# A helical minibinder against a CHRD domain-containing protein

The target was a CHRD domain-containing protein from Pseudomonadota, possibly one domain of a larger protein. Its binding site combined strands and neighbouring loops, presenting backbone groups, a pair of arginines and a tryptophan.

Target sequence: MQSRAVSHLMTRLVLVGGALFFSITAHAGEADVVAATATKTGENTYRFDVTVAHDDTGWDHYANVWQVIGPDGAIIGERILAHPHVNEQPFTRSLSGVSIPTDITGVTLRAGDLVHEFGGAELYLELPSEVGQTVTVSD

Starting binder, 66 residues: QYISERERRKQQFMLFLRRMLMNMADDFLRRQRGLSREERRRLRRRFEDLIMRILNRFEKFFDALA

Structure prediction before any mutation:
């Protein structure tokens, strides 16, 4: 009883502590970019695969877009997220054939939702320099 | 114009499909008589869930073609 009970209690405290810590670090309500991959597909052309995390609840509140943002704040590319992903979180959607001028060497990925707009986590990514090369960043 | 025409057409198709499906659900609900407020709300949620599933299947189909 004594040794087993202490072991079971310590195991339960670790599990509870872990769950609470994870819950505390979750960014509720806002759409977060948690990973991004850029692949250079041509001289000025890229494919992006962006992973978004958001507590989608339905048509009244869901991540509805993610964007490729240039160093001057311009929207270079926009991926429309046409529906909620209530049961698919986190999720990844791609945008192909993105043309980016050669003088731009890095971009920012941000995600938006109907309520919080673009207030969640963003990721900066340096673009691959060679055709066929892939660059991945994650939080 | 910074994205390819193929990508633009896929995204516009998804928005058109969404609008069409939502309009069909709204038209159907408008034609129903004798539904309570709660019954109407419940039926609307069922349509919205169905529309979400339909759009998800199309989007995954397009992603599999890439």
């Amino acid at each position: 009883m004594q040794s087993r009970a202490v072991s079971h209690l310590m195991t339960r405290l670790v599990l509870v502590g872990g769950a609470l810590f994870f819950s505390i670090t979750a960014h509720a309500g806002e759409a977060d970019v948690v990973a991004a991959t850029a692949t250079k597909t041509g001289e000025n052309t890229y494919r992006f695969d962006v992973t978004v995390a958001h507590d989608d609840t339905g048509w009244d509140h869901y991540a509805n877009v993610w964007q490729v943002i240039g160093p001057d704040g311009a929207i270079i590319g926009e991926r429309i997220l046409a529906h909620p992903h209530v049961n698919e979180q986190p999720f990844t959607r791609s945008l192909s054939g993105v043309s980016i001028p050669t003088d731009i060497t890095g971009v920012t990925l941000r995600a938006g939702d109907l309520v919080h707009e673009f207030g969640g986590a963003e990721l900066y990514l340096e673009l691959p320099s060679e055709v066929g090369q892939t660059v991945t960043v994650s939080d | 114009q910074y994205i390819s025409e193929r990508e633009r057409r896929k995204q516009q198709f998804m928005l058109f499909l969404r609008r069409m499906l939502m309009n069909m659900a709204d038209d159907f609900l408008r034609r129903q008589r004798g539904l309570s407020r709660e019954e109407r709300r419940r039926l609307r949620r069922r349509f919205e869930d169905l529309i979400m599933r339909i759009l998800n299947r199309f989007e995954k189909f397009f992603d599999a073609l890439a």

Nothing was measured in the lab: structures and outcomes alike came from computational prediction.

At the start, the binder's N-terminal loop ran alongside target Gly97 and Ser99, and helix 1 crossed target Ile80. Both helices met at target Trp59, and the far end of helix 2 faced target Arg79, Glu88 and Arg93. In each round, a script edited the working design, meaning the best one so far.

## The chain ends and the charged patch

In round 1, the Tyr2Asn/Asp63Asn variant was set against the starting design, and its predicted binding was far inferior. Binder Tyr2 had rested on target Ile76 and paired through its backbone with Ser99, while binder Asp63 had formed salt bridges with target Arg79 and Arg93. The variant could not be placed reliably. Neutralizing an acid beside arginines was a plausible cause, though the edits were not separated.

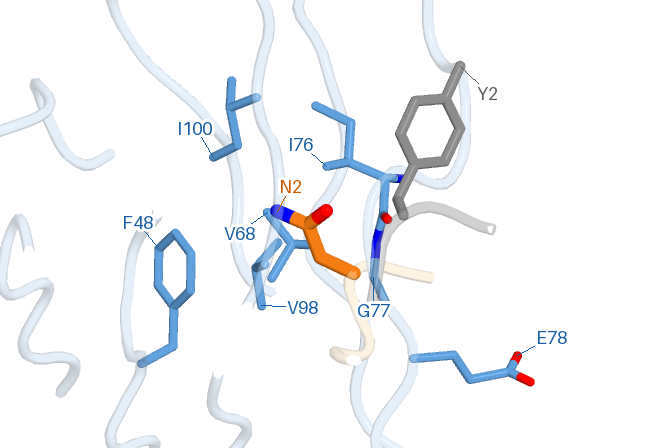
Binder Tyr2Asn laid onto the earlier pose near target Ile76 and Val98, with the old side chain gray, the new one orange and target residues blue. In every panel, a dashed line is a polar contact in that particular model; the text counts only contacts that most of the models share.

With Lys60Val/Asp63Asn in round 2, the modelled association seemed to deteriorate sharply. Binder Lys60 had paired with target Glu88, although it also sat near the like charge of target Arg93. No dependable binding mode emerged. Sharing Asp63Asn with round 1 made that edit a stronger suspect, but losing the lysine could also have mattered.

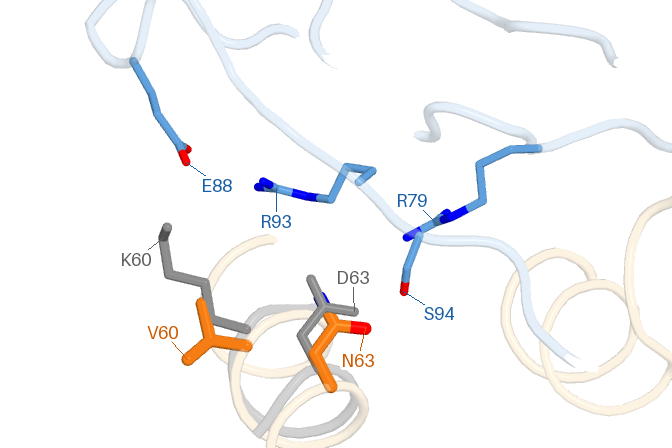
Binder Lys60Val/Asp63Asn laid onto the earlier pose beside target Arg79, Glu88 and Arg93.

Carrying Arg18Thr/Asn56Asp in round 3, the binder was predicted to attach much less firmly. On helix 1, Arg18 had lain against target Trp59 and hydrogen-bonded to target Tyr62 and the Ala82 backbone; the shorter threonine kept only the tryptophan contact. Binder position 56 exchanged packing against target His83 for a salt bridge to Arg93, but brought its new charge near target Glu88. Binder Ser4 also lost its packing against target Gly97. Together, these costs apparently outweighed the new bridge.

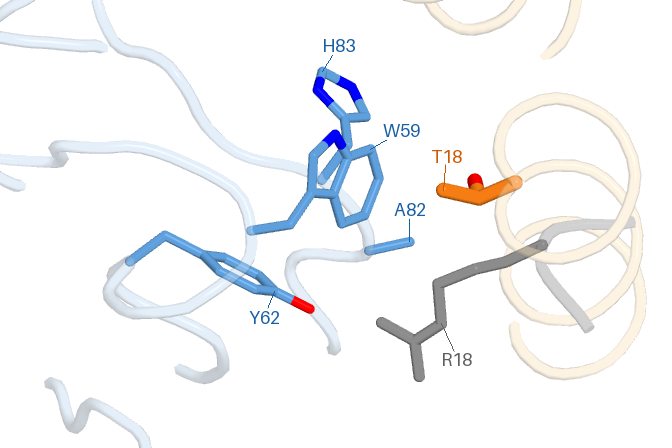
Binder Arg18Thr among target Trp59, Tyr62, Ala82 and His83.

Round 4 compared Asp63Pro/Ala66Val with the working design and found its computed binding far poorer. Binder Ala66 had only grazed target Arg47, whereas Asp63 had engaged target Arg79 and Arg93. The variant's placement was uncertain, but proline, which removes the charge and tends to break helices, seemed the likelier cause.

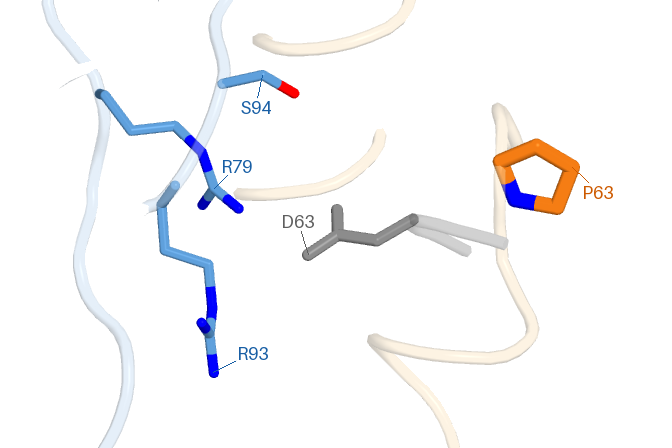
Binder Asp63Pro laid onto the earlier pose near target Arg79, Arg93 and Ser94.

## Around the target's Trp59

With Met22Gln/Glu48Tyr in round 5, the predicted association appeared to weaken. Binder Met22 had packed against target Trp59, which glutamine scarcely reached. Binder Tyr48 retained both the packing and the backbone hydrogen bond that glutamate had made there. This suggested that losing nonpolar cover at position 22 was the larger cost.

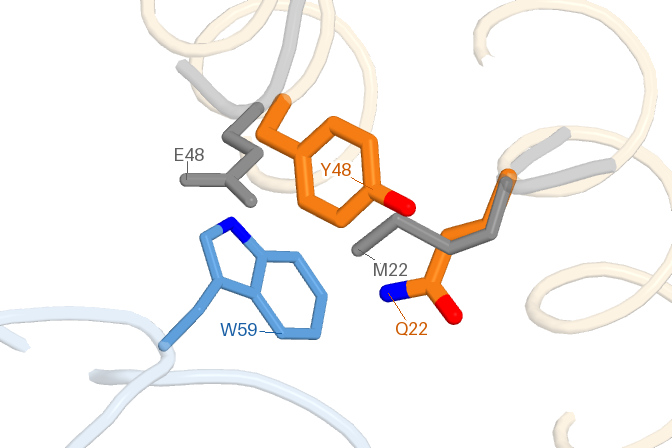
Binder Met22Gln/Glu48Tyr around target Trp59.

Carrying Glu48Leu/Ile51Lys in round 6, the binder was expected to hold far less firmly. Both original helix 2 residues had leaned on target Trp59, and the variant yielded no trustworthy complex. A charge at position 51 probably suited the indole's largely nonpolar surroundings poorly, though Glu48Leu could have contributed.

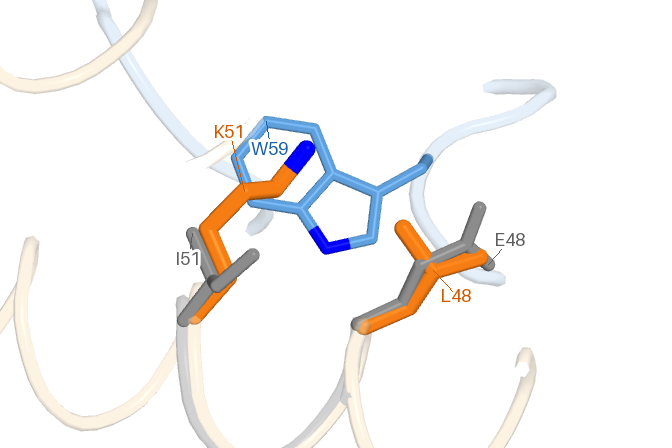
Binder Glu48Leu/Ile51Lys laid onto the earlier pose at target Trp59.

Round 7 set Gln11Tyr/Glu48Ile against the working design, still the starting sequence, and predicted binding was far inferior. Binder Gln11 had hydrogen-bonded to the backbone of target Glu78 and Ile80, a job suited to an amide that both donates and accepts. Tyrosine could hardly copy that geometry. With no reliable pose, however, its effect could not be separated from the change beside target Trp59.

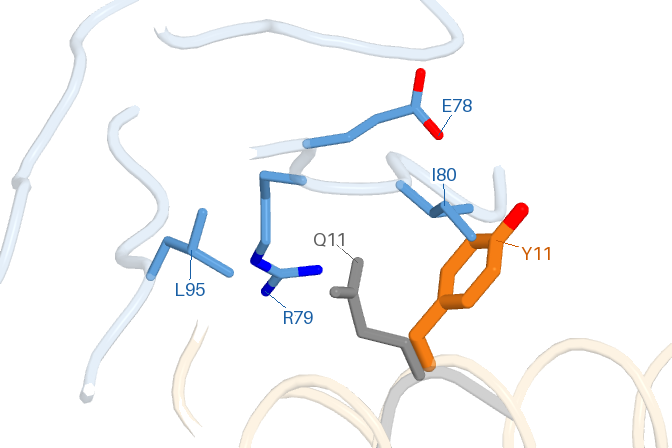
Binder Gln11Tyr laid onto the earlier pose by target Glu78, Arg79 and Ile80.

## The N-terminal loop and the helical faces

With Tyr2Asn/Arg53Lys in round 8, the modelled association seemed to improve, and this became the working design. Binder Asn2 gave up tyrosine's packing against target Ile76 but paired with its backbone, while engaging target Ser99 more closely. Binder Gln1 gained hydrogen bonds to target Glu78. Position 53 made no lasting contact either way, so better loop pairing was the likely explanation. In hindsight, this further implicated Asp63Asn in round 1.

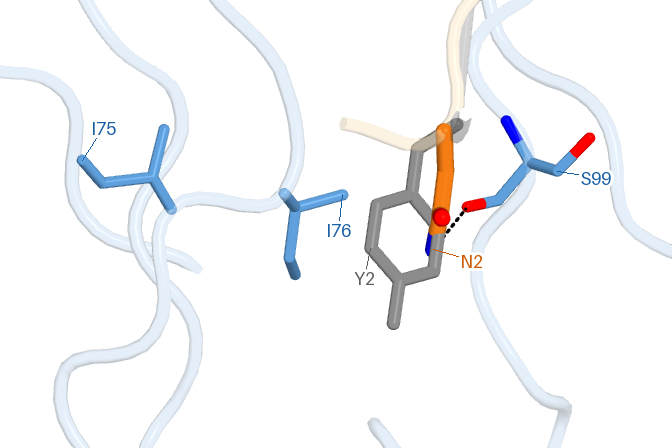
Binder Tyr2Asn beside target Ile75, Ile76 and Ser99.

Carrying Phe58Val/Glu59Asp in round 9, the binder was predicted to attach more firmly, and both edits were kept. The shorter acid preserved the salt bridges to target Arg79 and Arg93, while giving up packing against them and a hydrogen bond to target His83. Nearby, binder Asp63 gained hydrogen bonds to target Ser94. Helix 2 may have settled more favorably, and position 58 could have helped despite having no stable target contact.

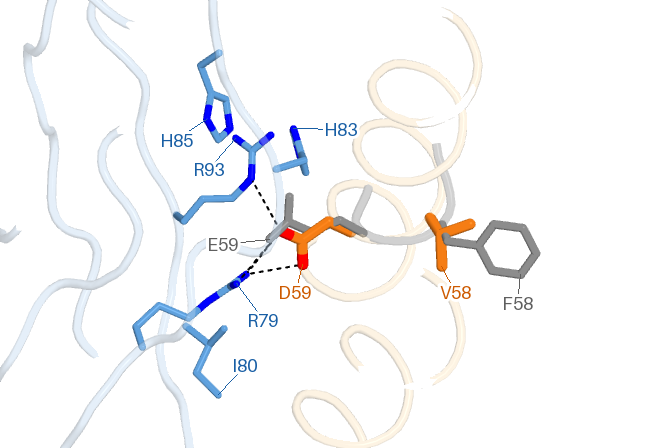
Binder Phe58Val/Glu59Asp near target Arg79, His83 and Arg93.

In round 10, Arg6Met/Asp26Asn was set against the new working design, and its computed binding was essentially indistinguishable. Neither helix 1 position touched the target consistently, before or after, which fitted the outcome. The edits were not retained.

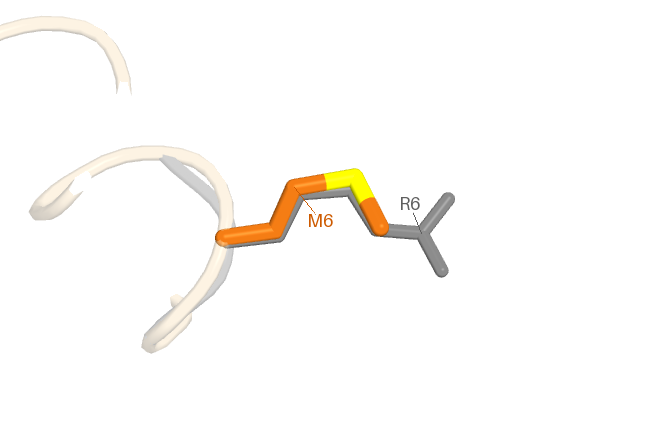
Binder Arg6Met, with no target residue close enough to draw.

With Asn2Tyr/Asn56His/Lys60Val in round 11, the predicted association deteriorated greatly. Binder Tyr2 kept the backbone pairing, but its neighbour Gln1 lost hold of target Glu78. Binder His56 preserved asparagine's contacts with target His83 and Arg93, whereas Val60 gave up the salt bridge to target Glu88. Binder Ala66 also lost a backbone hydrogen bond to target Arg47. The contacts thus pointed more toward positions 2 and 60 than 56.

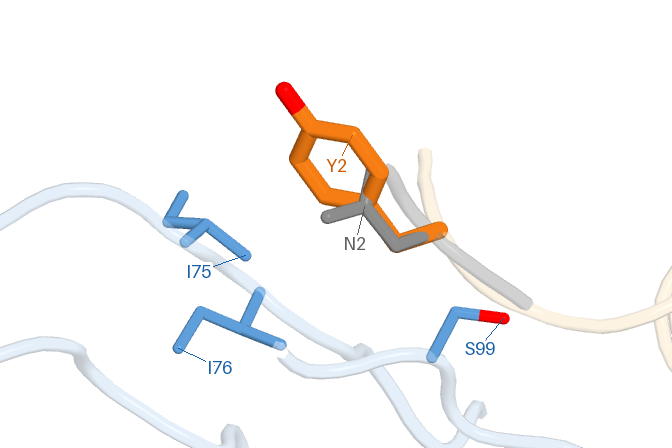
Binder Asn2Tyr next to target Ile75, Ile76 and Ser99.

Carrying Ile51Asp/Asn56Tyr in round 12, the binder was expected to attach much more weakly. Its Asp51 only brushed target Trp59, and Tyr56 stayed against target His83 but lost the hydrogen bond to Arg93. Binder Lys60 also let go of target Glu88 and Arg93, and binder Asp63 of the target Ser94 backbone, suggesting a disturbance along helix 2.

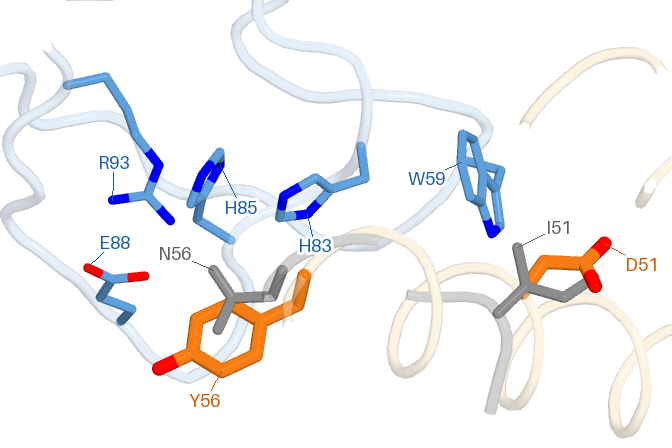
Binder Ile51Asp/Asn56Tyr with target Trp59, His83, Glu88 and Arg93.

## The start of helix 1 and the target's Leu95

Round 13 compared Glu7Asn/Asp63Ser with the working design, and modelled binding was far inferior. Binder Glu7 had lain across target Leu95 and hydrogen-bonded to the Ser96 backbone, while binder Asp63 had linked target Arg79 and Ser94. The variant found no convincing pose. Shorter reach at 7 and lost charge at 63 were both plausible causes.

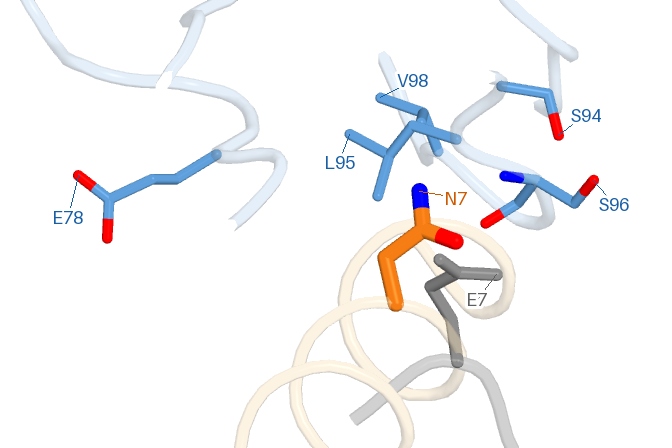
Binder Glu7Asn laid onto the earlier pose near target Leu95 and Ser96.

With Glu7Asp/Met14Trp in round 14, the computed association seemed to fall away steeply. The complex was too uncertain to show new contacts. Aspartate kept the charge at binder position 7 but may have fallen short of target Ser96, while tryptophan may have crowded the spot where binder Met14 had met target Ala82.

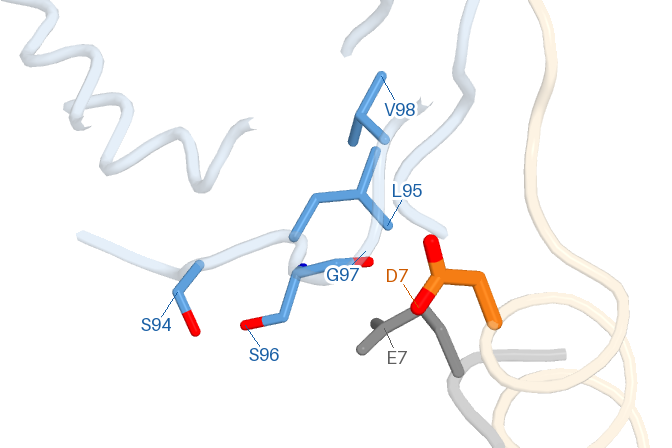
Binder Glu7Asp laid onto the earlier pose along target Leu95, Ser96 and Gly97.

Carrying Ser4Arg/Glu7Asp/Ile51Tyr in round 15, the binder was predicted to attach far less firmly. Its Ser4 had paired with the backbone of target Gly97, and Ile51 had flanked target Trp59. Both became bulkier, and again no pose was reliable. Every shortening of Glu7 had now accompanied a large loss, though never as a lone edit.

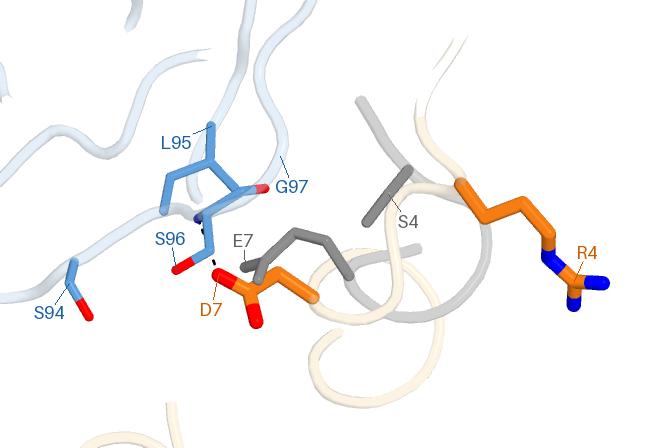
Binder Ser4Arg/Glu7Asp beside target Leu95, Ser96 and Gly97.

In round 16, Asn2Val/Ile3Thr was weighed against the working design, and its predicted binding was much poorer. Binder Val2 packed against target Ile76 but no longer paired with its backbone. Binder Thr3 only skimmed target Leu95, where isoleucine had nestled, and binder Gln1 released target Glu78. The loop appeared to depend on backbone pairing, a nonpolar anchor, or both.

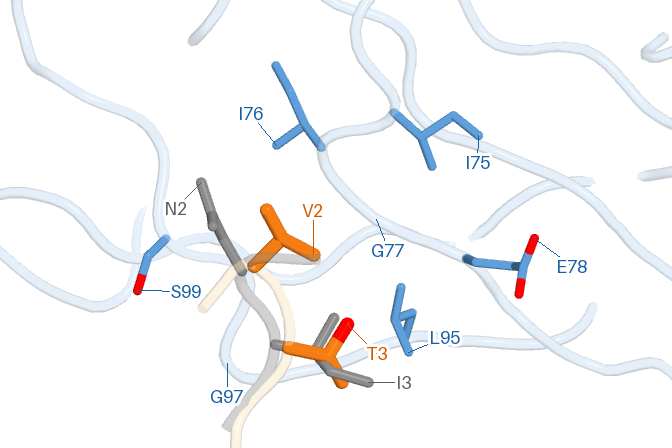
Binder Asn2Val/Ile3Thr among target Ile76, Glu78, Leu95 and Ser99.

## Helix 2 and the arginine pair

With Asp59Glu/Lys60Tyr in round 17, the modelled association seemed to deteriorate. Binder Glu59 kept its salt bridges and regained the hydrogen bond to target His83, but Tyr60 could not replace lysine's charge pairing with target Glu88. Binder Asp63 lost its links to target Arg79 and the Ser94 backbone, and binder Glu7 its bond to target Ser96. Taken with round 9, this hinted that a shorter acid at 59 helped seat residue 63.

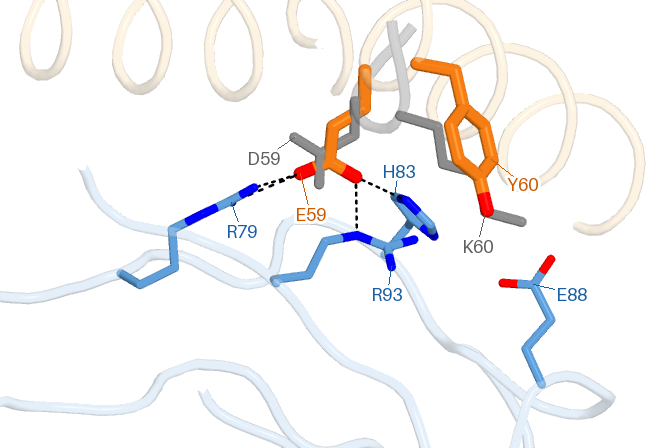
Binder Asp59Glu/Lys60Tyr facing target Arg79, His83, Glu88 and Arg93.

Carrying Met22Phe/Arg40Gln/Asp63Glu in round 18, the binder was predicted to attach more firmly, and the edits were kept. Its Glu63 retained the bonds to target Arg79 and Ser94 and added packing against Arg93 and Ser94, despite nearing the like charge of target Asp49. Binder Phe22 preserved contact with target Trp59, now through an aromatic ring, while position 40 remained without a persistent partner. Either interface edit could have helped; none of the three was tested alone.

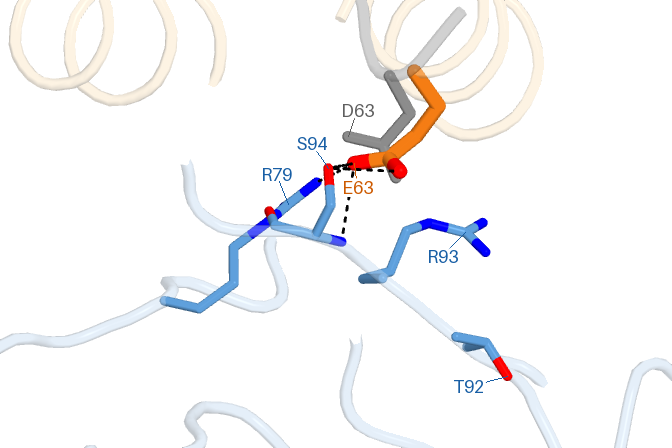
Binder Asp63Glu beside target Arg79, Arg93 and Ser94.

## The whole interface

The round 18 design was the best overall, with predicted binding far better than at the start. It carried Tyr2Asn/Met22Phe/Arg40Gln/Arg53Lys/Phe58Val/Glu59Asp/Asp63Glu.

Final binder: QNISERERRKQQFMLFLRRMLFNMADDFLRRQRGLSREEQRRLRRRFEDLIMKILNRVDKFFEALA

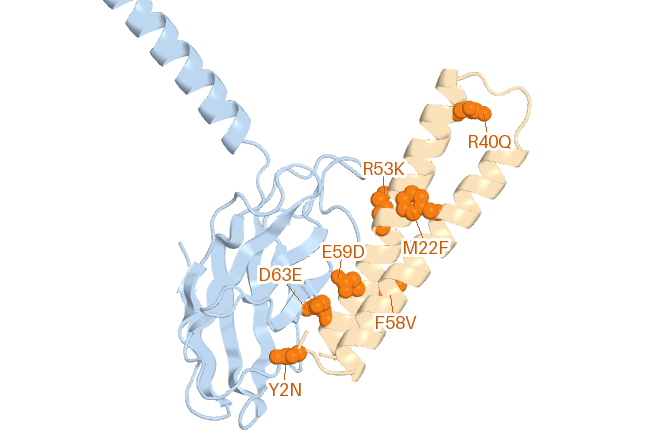
The final complex, with the target pale blue, the binder pale orange and side chains that differ from the start as orange spheres.

Because edits always came in groups, the preferences at single positions remained inferences. Along the target's backbone, the predictions favored a closely paired binder loop with Asn2 and a nonpolar Ile3, followed by Glu7 and Gln11, whose side chains reached main-chain groups. Around target Trp59, they favored nonpolar cover from methionine or phenylalanine at binder position 22 and isoleucine at 51, with Arg18 supplying hydrogen bonds nearby. Binder Met52 and Leu55 also lined this patch but were never varied.

On helix 2, the predictions favored acids at 59 and 63 facing target Arg79 and Arg93, best as Asp59 with Glu63, alongside Asn56 and a Lys60 paired with target Glu88. They disfavored variants that removed the charge at binder position 60 or 63, shortened Glu7 or Arg18, put a ring in place of Gln11, or brought polar or charged side chains to positions 22 and 51 beside the target's tryptophan.